# Substitutions in a nanobody against a bacterial CENP-V/GFA domain-containing protein

The nanobody covers a β-sheet surface of a bacterial CENP-V/GFA domain-containing protein, together with the loops and helices at its margins. The strands present valine, tryptophan and methionine side chains among polar and charged ones, many of them acidic. All structures and outcomes described here are predictions from a structural model, plausible but untested by experiment.

Target sequence: MVASISGSIQGDECIESYFFCQHCGVYTVEVYWDMFSGDEKASVHGPVSKAEGDAQVELIGQCSRPWDKKCRCPAHLSYFGESLD

Starting nanobody sequence: QVQLVESGGGLVQAGGSLRLSCAASRRTVNNYNMAWFRQAPGKEREFVAKIRANNGAPTYGDSVKGRFTISRDKGKNTVYLQMDSLKPEDTAVYYCAASTLRIDTTRESFYDYWGQGTQVTVSS

Computed backbone of the complex, before any changes:
Amino acid sequence: MVASISGSIQGDECIESYFFCQHCGVYTVEVYWDMFSGDEKASVHGPVSKAEGDAQVELIGQCSRPWDKKCRCPAHLSYFGESLD
Amino acid sequence: QVQLVESGGGLVQAGGSLRLSCAASRRTVNNYNMAWFRQAPGKEREFVAKIRANNGAPTYGDSVKGRFTISRDKGKNTVYLQMDSLKPEDTAVYYCAASTLRIDTTRESFYDYWGQGTQVTVSS
């Protein structure tokens, strides 16, 4: 895992985790949602290009508390958008 | 579970317009990247338009650019597809889709939730 960021959007918790394959030169992204209703959703997406993945990893790296779903730093707002709790 | 319900399809003459709606359950339009895909008989499903969750930025497939407009109403939790200057080749079942992934993508395999589709038929 190269980077991970957690956010809360209108009571739903989201965790997105970035994995880089050195041999393949691409990322996979693990997405986890914990819905306010109690429902959970996990998915794995890929391949994500190195350029796209690197940009997101760099953005996440600008946050000192990427694991904090309550963080509202510029990086969190940029990643999750205006609906971030 | 996220539920997506399309409406607004129908029969229209070439050159006409239609507006499709996708009503989403919960707060889906705020949380997820939303897109429209379409499938004509005997063809693979193709990307039509998407709207990015975090900033509302639209992207269009080459075949519809300049004719279709995607938009959203976050208060109504609804995504729209305004289709202008319709052609017979726009005839298809149109699907609303949502992706839990925040990365901007046109690949259908990245979309986790799908509606049942609405038929659009454009007569010549």

Numbering is sequential along each chain and follows no antibody scheme. The starting binder engages the target mainly through its CDR1 and CDR3 loops. Each candidate is made from, and compared with, the best design so far.

(1) Thr28Ser, in CDR1, takes computed binding down. Thr28 has no stable contact with the target, yet the serine variant cannot be placed reliably in the complex. The contacts do not explain why losing a methyl group matters.

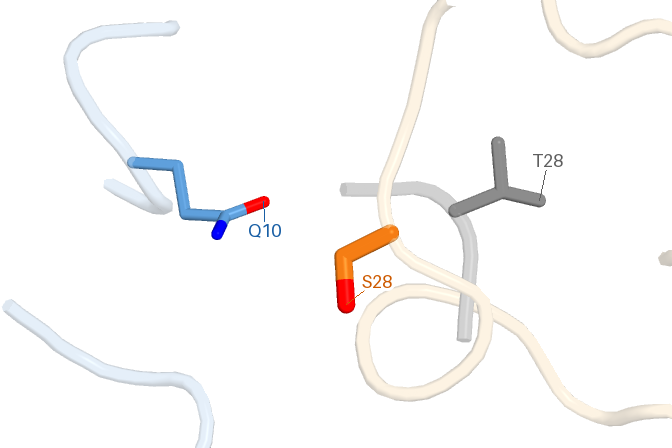
Thr28Ser near target Gln10, with the old side chain in gray, the new one in orange and the target in blue. Here and below, any dashes link polar atoms that lie close in one sampled model; a bond that most other predictions lack is treated as absent in the text.

(2) With Arg107Glu in CDR3, computed binding goes down. The arginine hydrogen-bonds to the backbone of target Pro47, whereas the variant has no well-defined binding mode. Glutamate cannot donate that bond, and its charge may be unwelcome on an acidic surface.

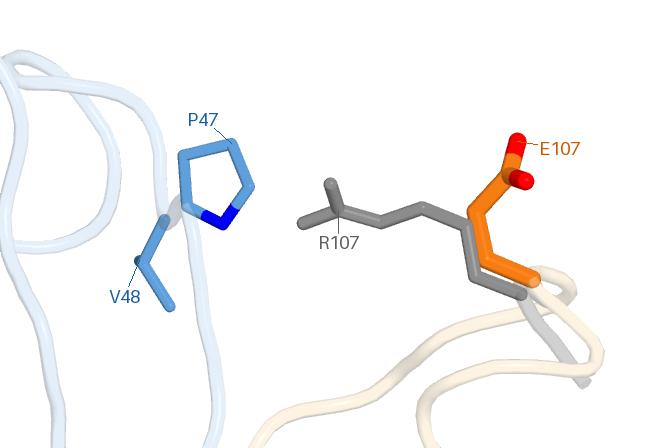
Arg107Glu beside target Pro47 and Val48.

(3) Leu101Val, in CDR3, sends computed binding up and is carried forward. Both residues rest against target Val29, Val31 and His45 on the sheet. Since the partners are unchanged, the shorter, β-branched valine may simply fit this patch better.

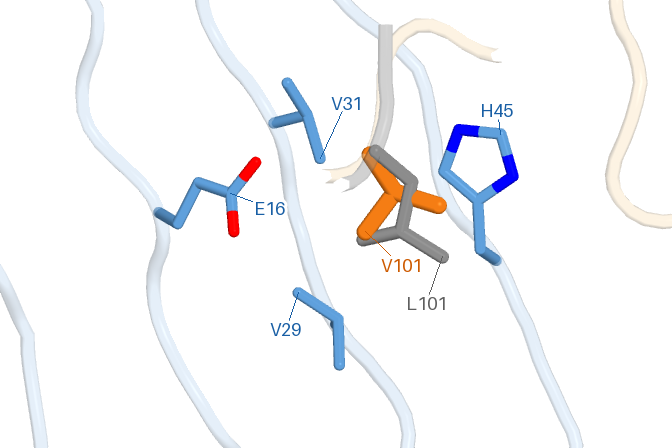
Leu101Val among target Glu16, Val29, Val31 and His45.

(4) For Asn54Ser + Val101Phe + Arg102Phe, computed binding goes down sharply. Beforehand, CDR2 Asn54 hydrogen-bonds to the backbone of target Ser78 and Glu82, Val101 occupies its sheet patch, and CDR3 Arg102 engages target Glu16, Tyr79 and Phe80. Afterward, no reliable complex emerges. Crowding at position 101 is plausible, but the substitutions cannot be judged separately.

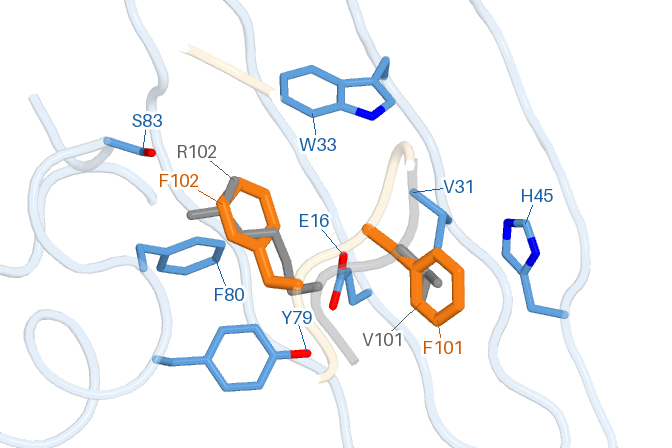
Val101Phe + Arg102Phe with target Glu16, Val31, Trp33, His45, Tyr79 and Phe80.

(5) Thr28Ser, now made alongside Val101, brings computed binding down. Threonine has no lasting partner, and serine only grazes target Gln10. Elsewhere, binder Asn30, Tyr32 and Val101 lose contact with target Gln10, Trp33 and Val29, respectively, suggesting that the loops settle differently.

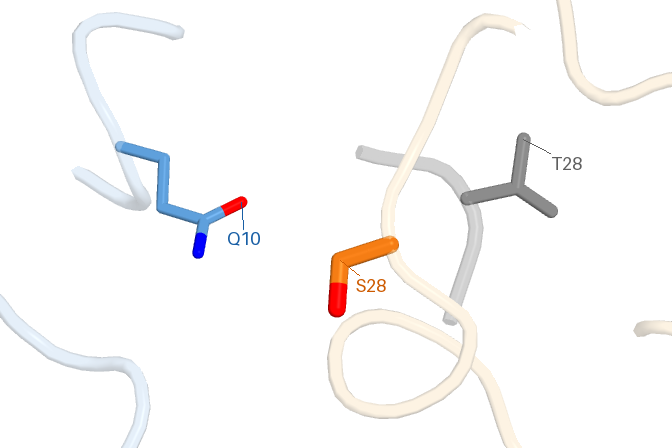
Thr28Ser next to target Gln10.

(6) Asn30Ser + Asn31Thr + Arg102Phe moves computed binding down. In CDR1, Ser30 preserves the hydrogen bond to target Gln10, while Thr31 stays against target Trp33 but lacks the bond to Asp12. Phe102 spreads over a wider, largely nonpolar patch but gives up arginine's bond to the backbone of target Phe80. Binder Thr100 also loses its bond to target Ser43. The polar losses may outweigh the added packing, although no single cause is isolated.

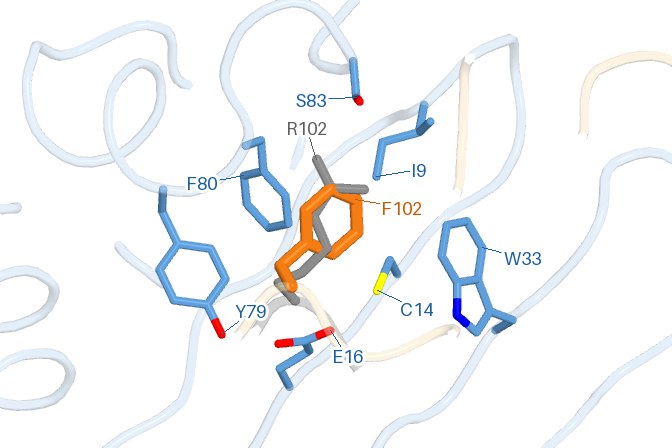
Arg102Phe among target Ile9, Cys14, Glu16, Trp33, Tyr79, Phe80 and Ser83.

(7) After Asp112Ala in CDR3, computed binding goes far down. The aspartate only brushes target His45 in the best design so far, yet the alanine variant finds no dependable placement. So faint a contact does not explain the loss. Aspartate may support the loop or complement target Lys41, which it touches in the starting design.

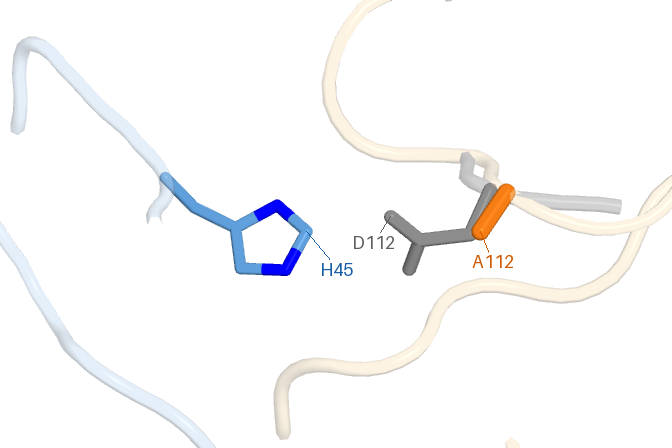
Asp112Ala near target His45.

(8) With Tyr32Phe in CDR1, computed binding goes up, and the substitution is kept. The ring remains against target Trp33 and now also meets Met35. Removing the hydroxyl probably lets it sit more comfortably against these nonpolar side chains.

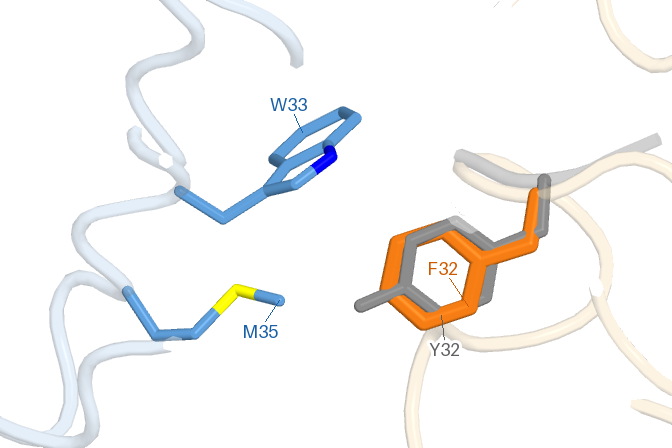
Tyr32Phe beside target Trp33 and Met35.

(9) Phe110Tyr, in CDR3, takes computed binding down. Phenylalanine lies across target His45, Gly46 and Val48. Tyrosine adds a hydrogen bond to the backbone of target Pro47 but leaves His45, and the new bond apparently fails to repay the lost packing.

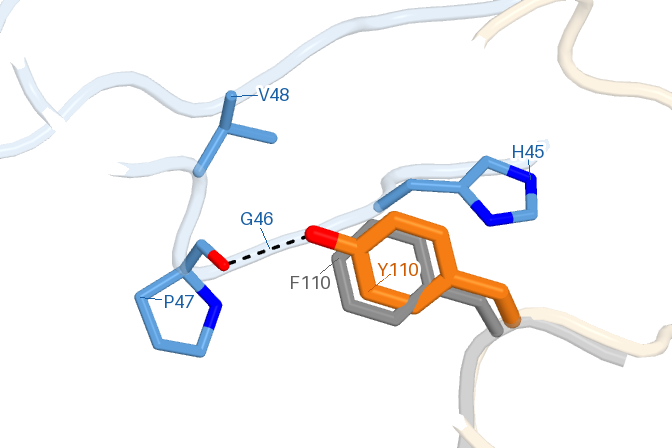
Phe110Tyr with target His45, Gly46, Pro47 and Val48.

(10) The Phe110Ile candidate sees computed binding go down. Isoleucine retains target His45 but no longer covers Gly46 or Val48. Among other shifts, binder Arg107 trades its bond to target Pro47 for a salt bridge with Glu52, and binder Phe32 leaves target Met35. Together with candidate 9, this suggests that a flat, nonpolar ring spans the patch best.

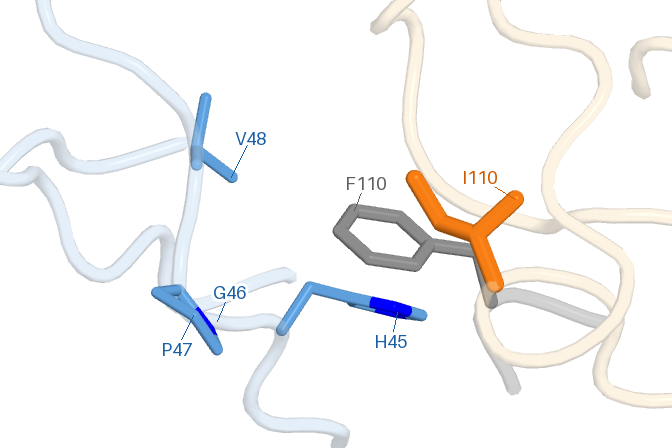
Phe110Ile with target His45, Gly46, Pro47 and Val48.

(11) With Asp104Arg in CDR3, computed binding goes down. Both side chains make only glancing contact with target Glu52, so the charge reversal yields no salt bridge. The contacts leave the decline unexplained.

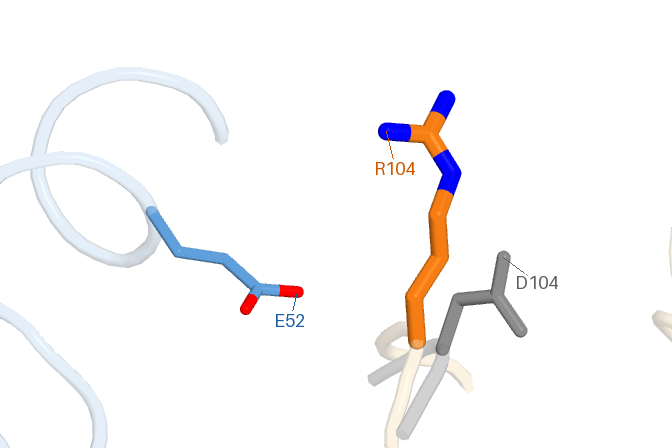
Asp104Arg near target Glu52.

(12) Val101Pro drives computed binding steeply down. Proline keeps target His45 but loses Val29 and Val31, and neighboring binder Thr100 loses its backbone hydrogen bond to target Trp33. The constrained proline backbone probably distorts the stretch of CDR3 that lies on the sheet.

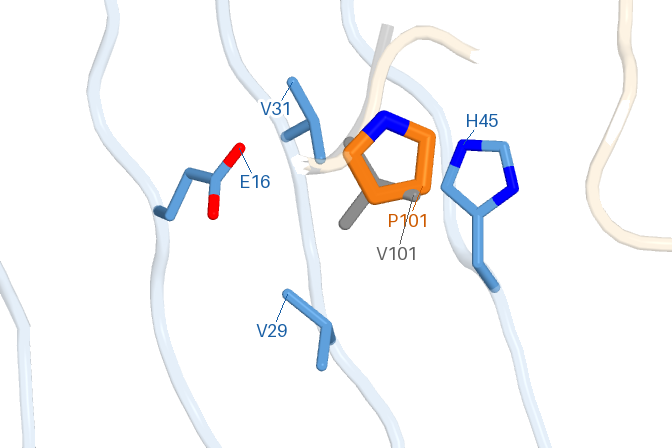
Val101Pro among target Glu16, Val29, Val31 and His45.

(13) For Thr100Trp in CDR3, computed binding goes down by a wide margin. Threonine packs against target Trp33 and hydrogen-bonds to both Trp33 and Ser43. Tryptophan touches target Val31, Trp33 and Lys41 but makes neither bond, and CDR1 loses polar contacts with target Gln10 and Asp12. The indole seems too bulky for the binder to seat as before.

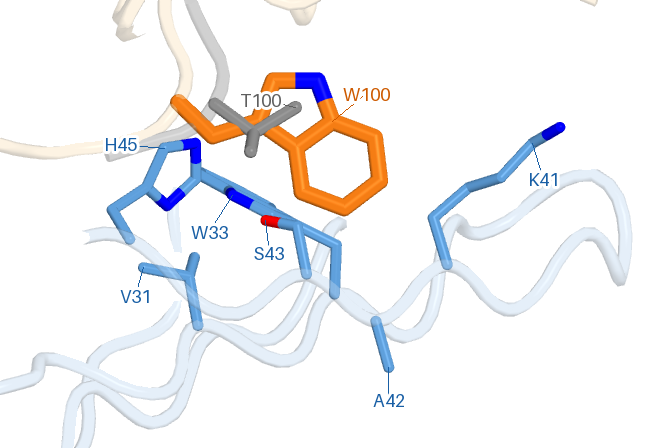
Thr100Trp among target Val31, Trp33, Lys41, Ser43 and His45.

(14) Ile103Asn, in CDR3, brings computed binding down. Isoleucine nestles against target Tyr18 and Val48, whereas asparagine merely skims these and nearby residues. A polar amide is probably a poor match for this hydrophobic spot.

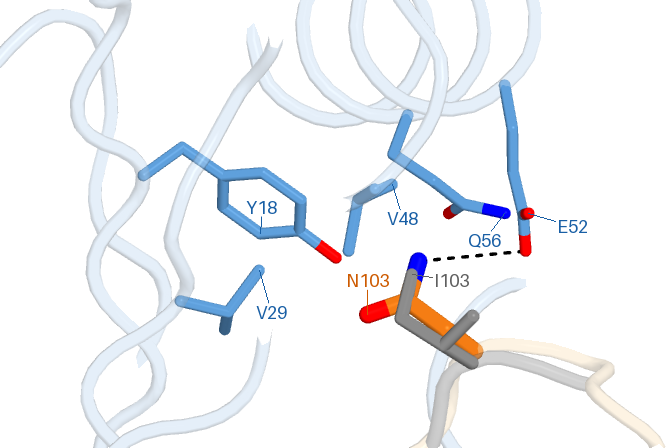
Ile103Asn with target Tyr18, Val29, Val48, Glu52 and Gln56.

(15) When CDR1 carries Arg27Tyr, computed binding goes down. Arginine forms a salt bridge with target Asp12 and a hydrogen bond to the backbone of Gln10. The uncharged tyrosine hardly reaches either, which likely accounts for the decline.

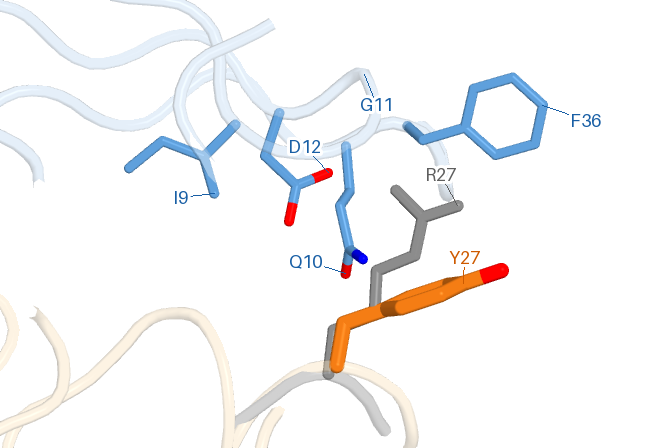
Arg27Tyr near target Ile9, Gln10, Asp12 and Phe36.

(16) Asn31Gly sends computed binding up and is carried forward. Asparagine hydrogen-bonds to target Asp12 and rests on Trp33, while glycine only brushes target Ile9 and Ser83. Binder Arg26 takes over the Asp12 salt bridge from Arg27 and gains packing against target Met35, although Thr100 loses its backbone bond to target Trp33. Glycine's own contacts do not explain the gain, which may come from a rearranged CDR1.

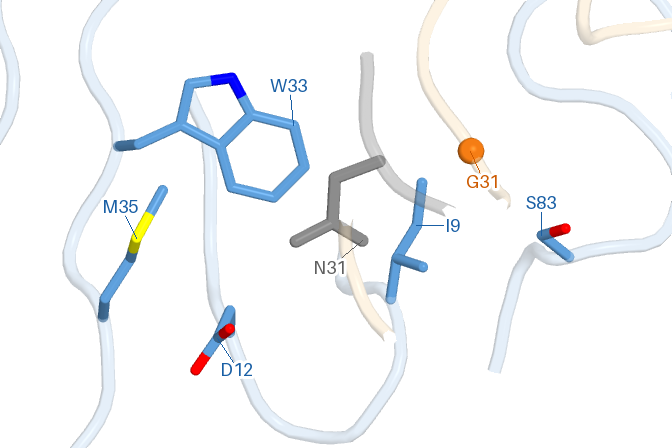
Asn31Gly among target Ile9, Asp12, Trp33, Met35 and Ser83.

(17) With Arg26Trp + Arg102Lys + Ile103Val, computed binding goes down. Trp26 abandons target Asp12 and Met35 for a faint contact with Ser37, and binder Thr28 loses the hold it has acquired on target Ile9 and Asp12. Lys102 still forms a salt bridge with target Glu16, and Val103 still meets target Val48. The losses point toward CDR1, but no substitution is tested alone.

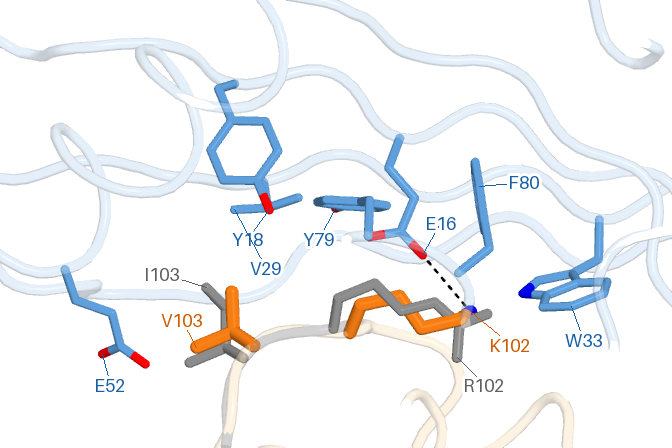
Arg102Lys + Ile103Val with target Glu16, Tyr18, Glu52, Tyr79 and Phe80.

(18) Arg26Gln leaves computed binding about level and is not adopted. Arginine's contacts with target Asp12 and Met35 give way to hydrogen bonds with Ser37 and Asp39, and binder Thr100 regains its backbone bond to target Trp33. The gains and losses appear to balance.

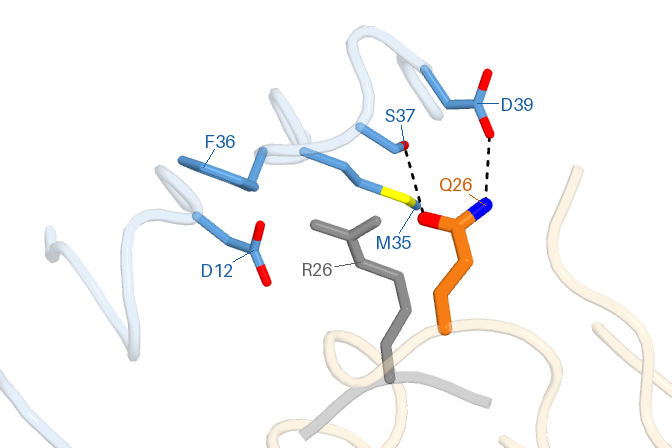
Arg26Gln near target Asp12, Met35, Ser37 and Asp39.

(19) With Arg26Gln + Thr28Ser + Gly31Asn, computed binding goes up, and all three are kept. Gln26 bonds to target Ser37 and Asp39 in place of the Asp12 salt bridge. Ser28 retains threonine's bond to target Asp12, while its packing moves from Ile9, Asp12 and Trp33 to Met35. Unlike glycine, the restored Asn31 bonds to target Asp12 and the Ile9 backbone and packs against Ile9 and Trp33. Binder Thr100 recovers its bonds to target Trp33 and Ser43. Since none of these residues is favored in the earlier single comparisons, the benefit probably depends on their combination.

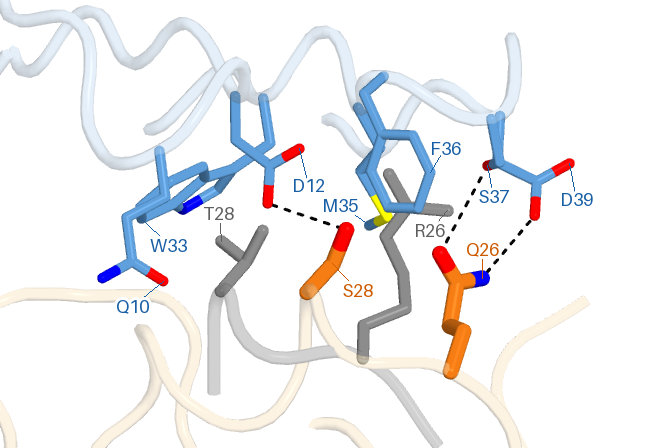
Arg26Gln + Thr28Ser with target Asp12, Trp33, Met35, Ser37 and Asp39.

Candidate 19 is the best design overall, with computed binding far above that of the start and a well-defined predicted interface. It differs from the starting nanobody by Arg26Gln + Thr28Ser + Tyr32Phe + Leu101Val.

Final nanobody sequence: QVQLVESGGGLVQAGGSLRLSCAASQRSVNNFNMAWFRQAPGKEREFVAKIRANNGAPTYGDSVKGRFTISRDKGKNTVYLQMDSLKPEDTAVYYCAASTVRIDTTRESFYDYWGQGTQVTVSS

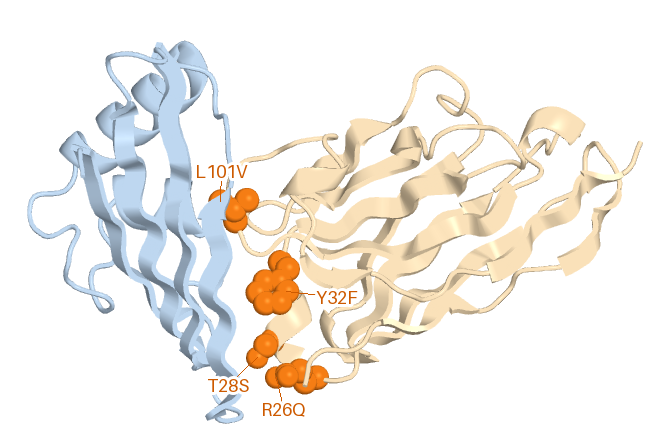
The whole final complex, with the target in pale blue, the binder in pale orange and the side chains that differ from the start as orange spheres.

The predictions favor a CDR3 that lies closely on the target's sheet. Binder position 100 suits a small polar residue, threonine, that bonds to target Trp33 and Ser43, and position 101 suits a compact valine against target Val29, Val31 and His45. Hydrophobic Ile103 and Phe110 cover the area around target Val48. The predictions also favor retaining Arg107, for the target's Pro47 backbone, and Asp104 and Asp112, whose roles are less clear. Arg102 links target Glu16 with Tyr79 and Phe80, although its replacements are tested only in combinations.

In CDR1, the predictions favor phenylalanine at position 32 against target Trp33 and Met35, with the neutral polar residues Gln26, Ser28 and Asn31 supplying hydrogen bonds to target Asp12, Ser37 and Asp39. These three positions are best judged as a group. The changes predicted to weaken binding, and so to avoid, include bulk at 100, proline at 101, a polar amide at 103, tyrosine at 27, tyrosine or isoleucine at 110, charge reversal at 104 or 107, and alanine in place of the aspartate at 112.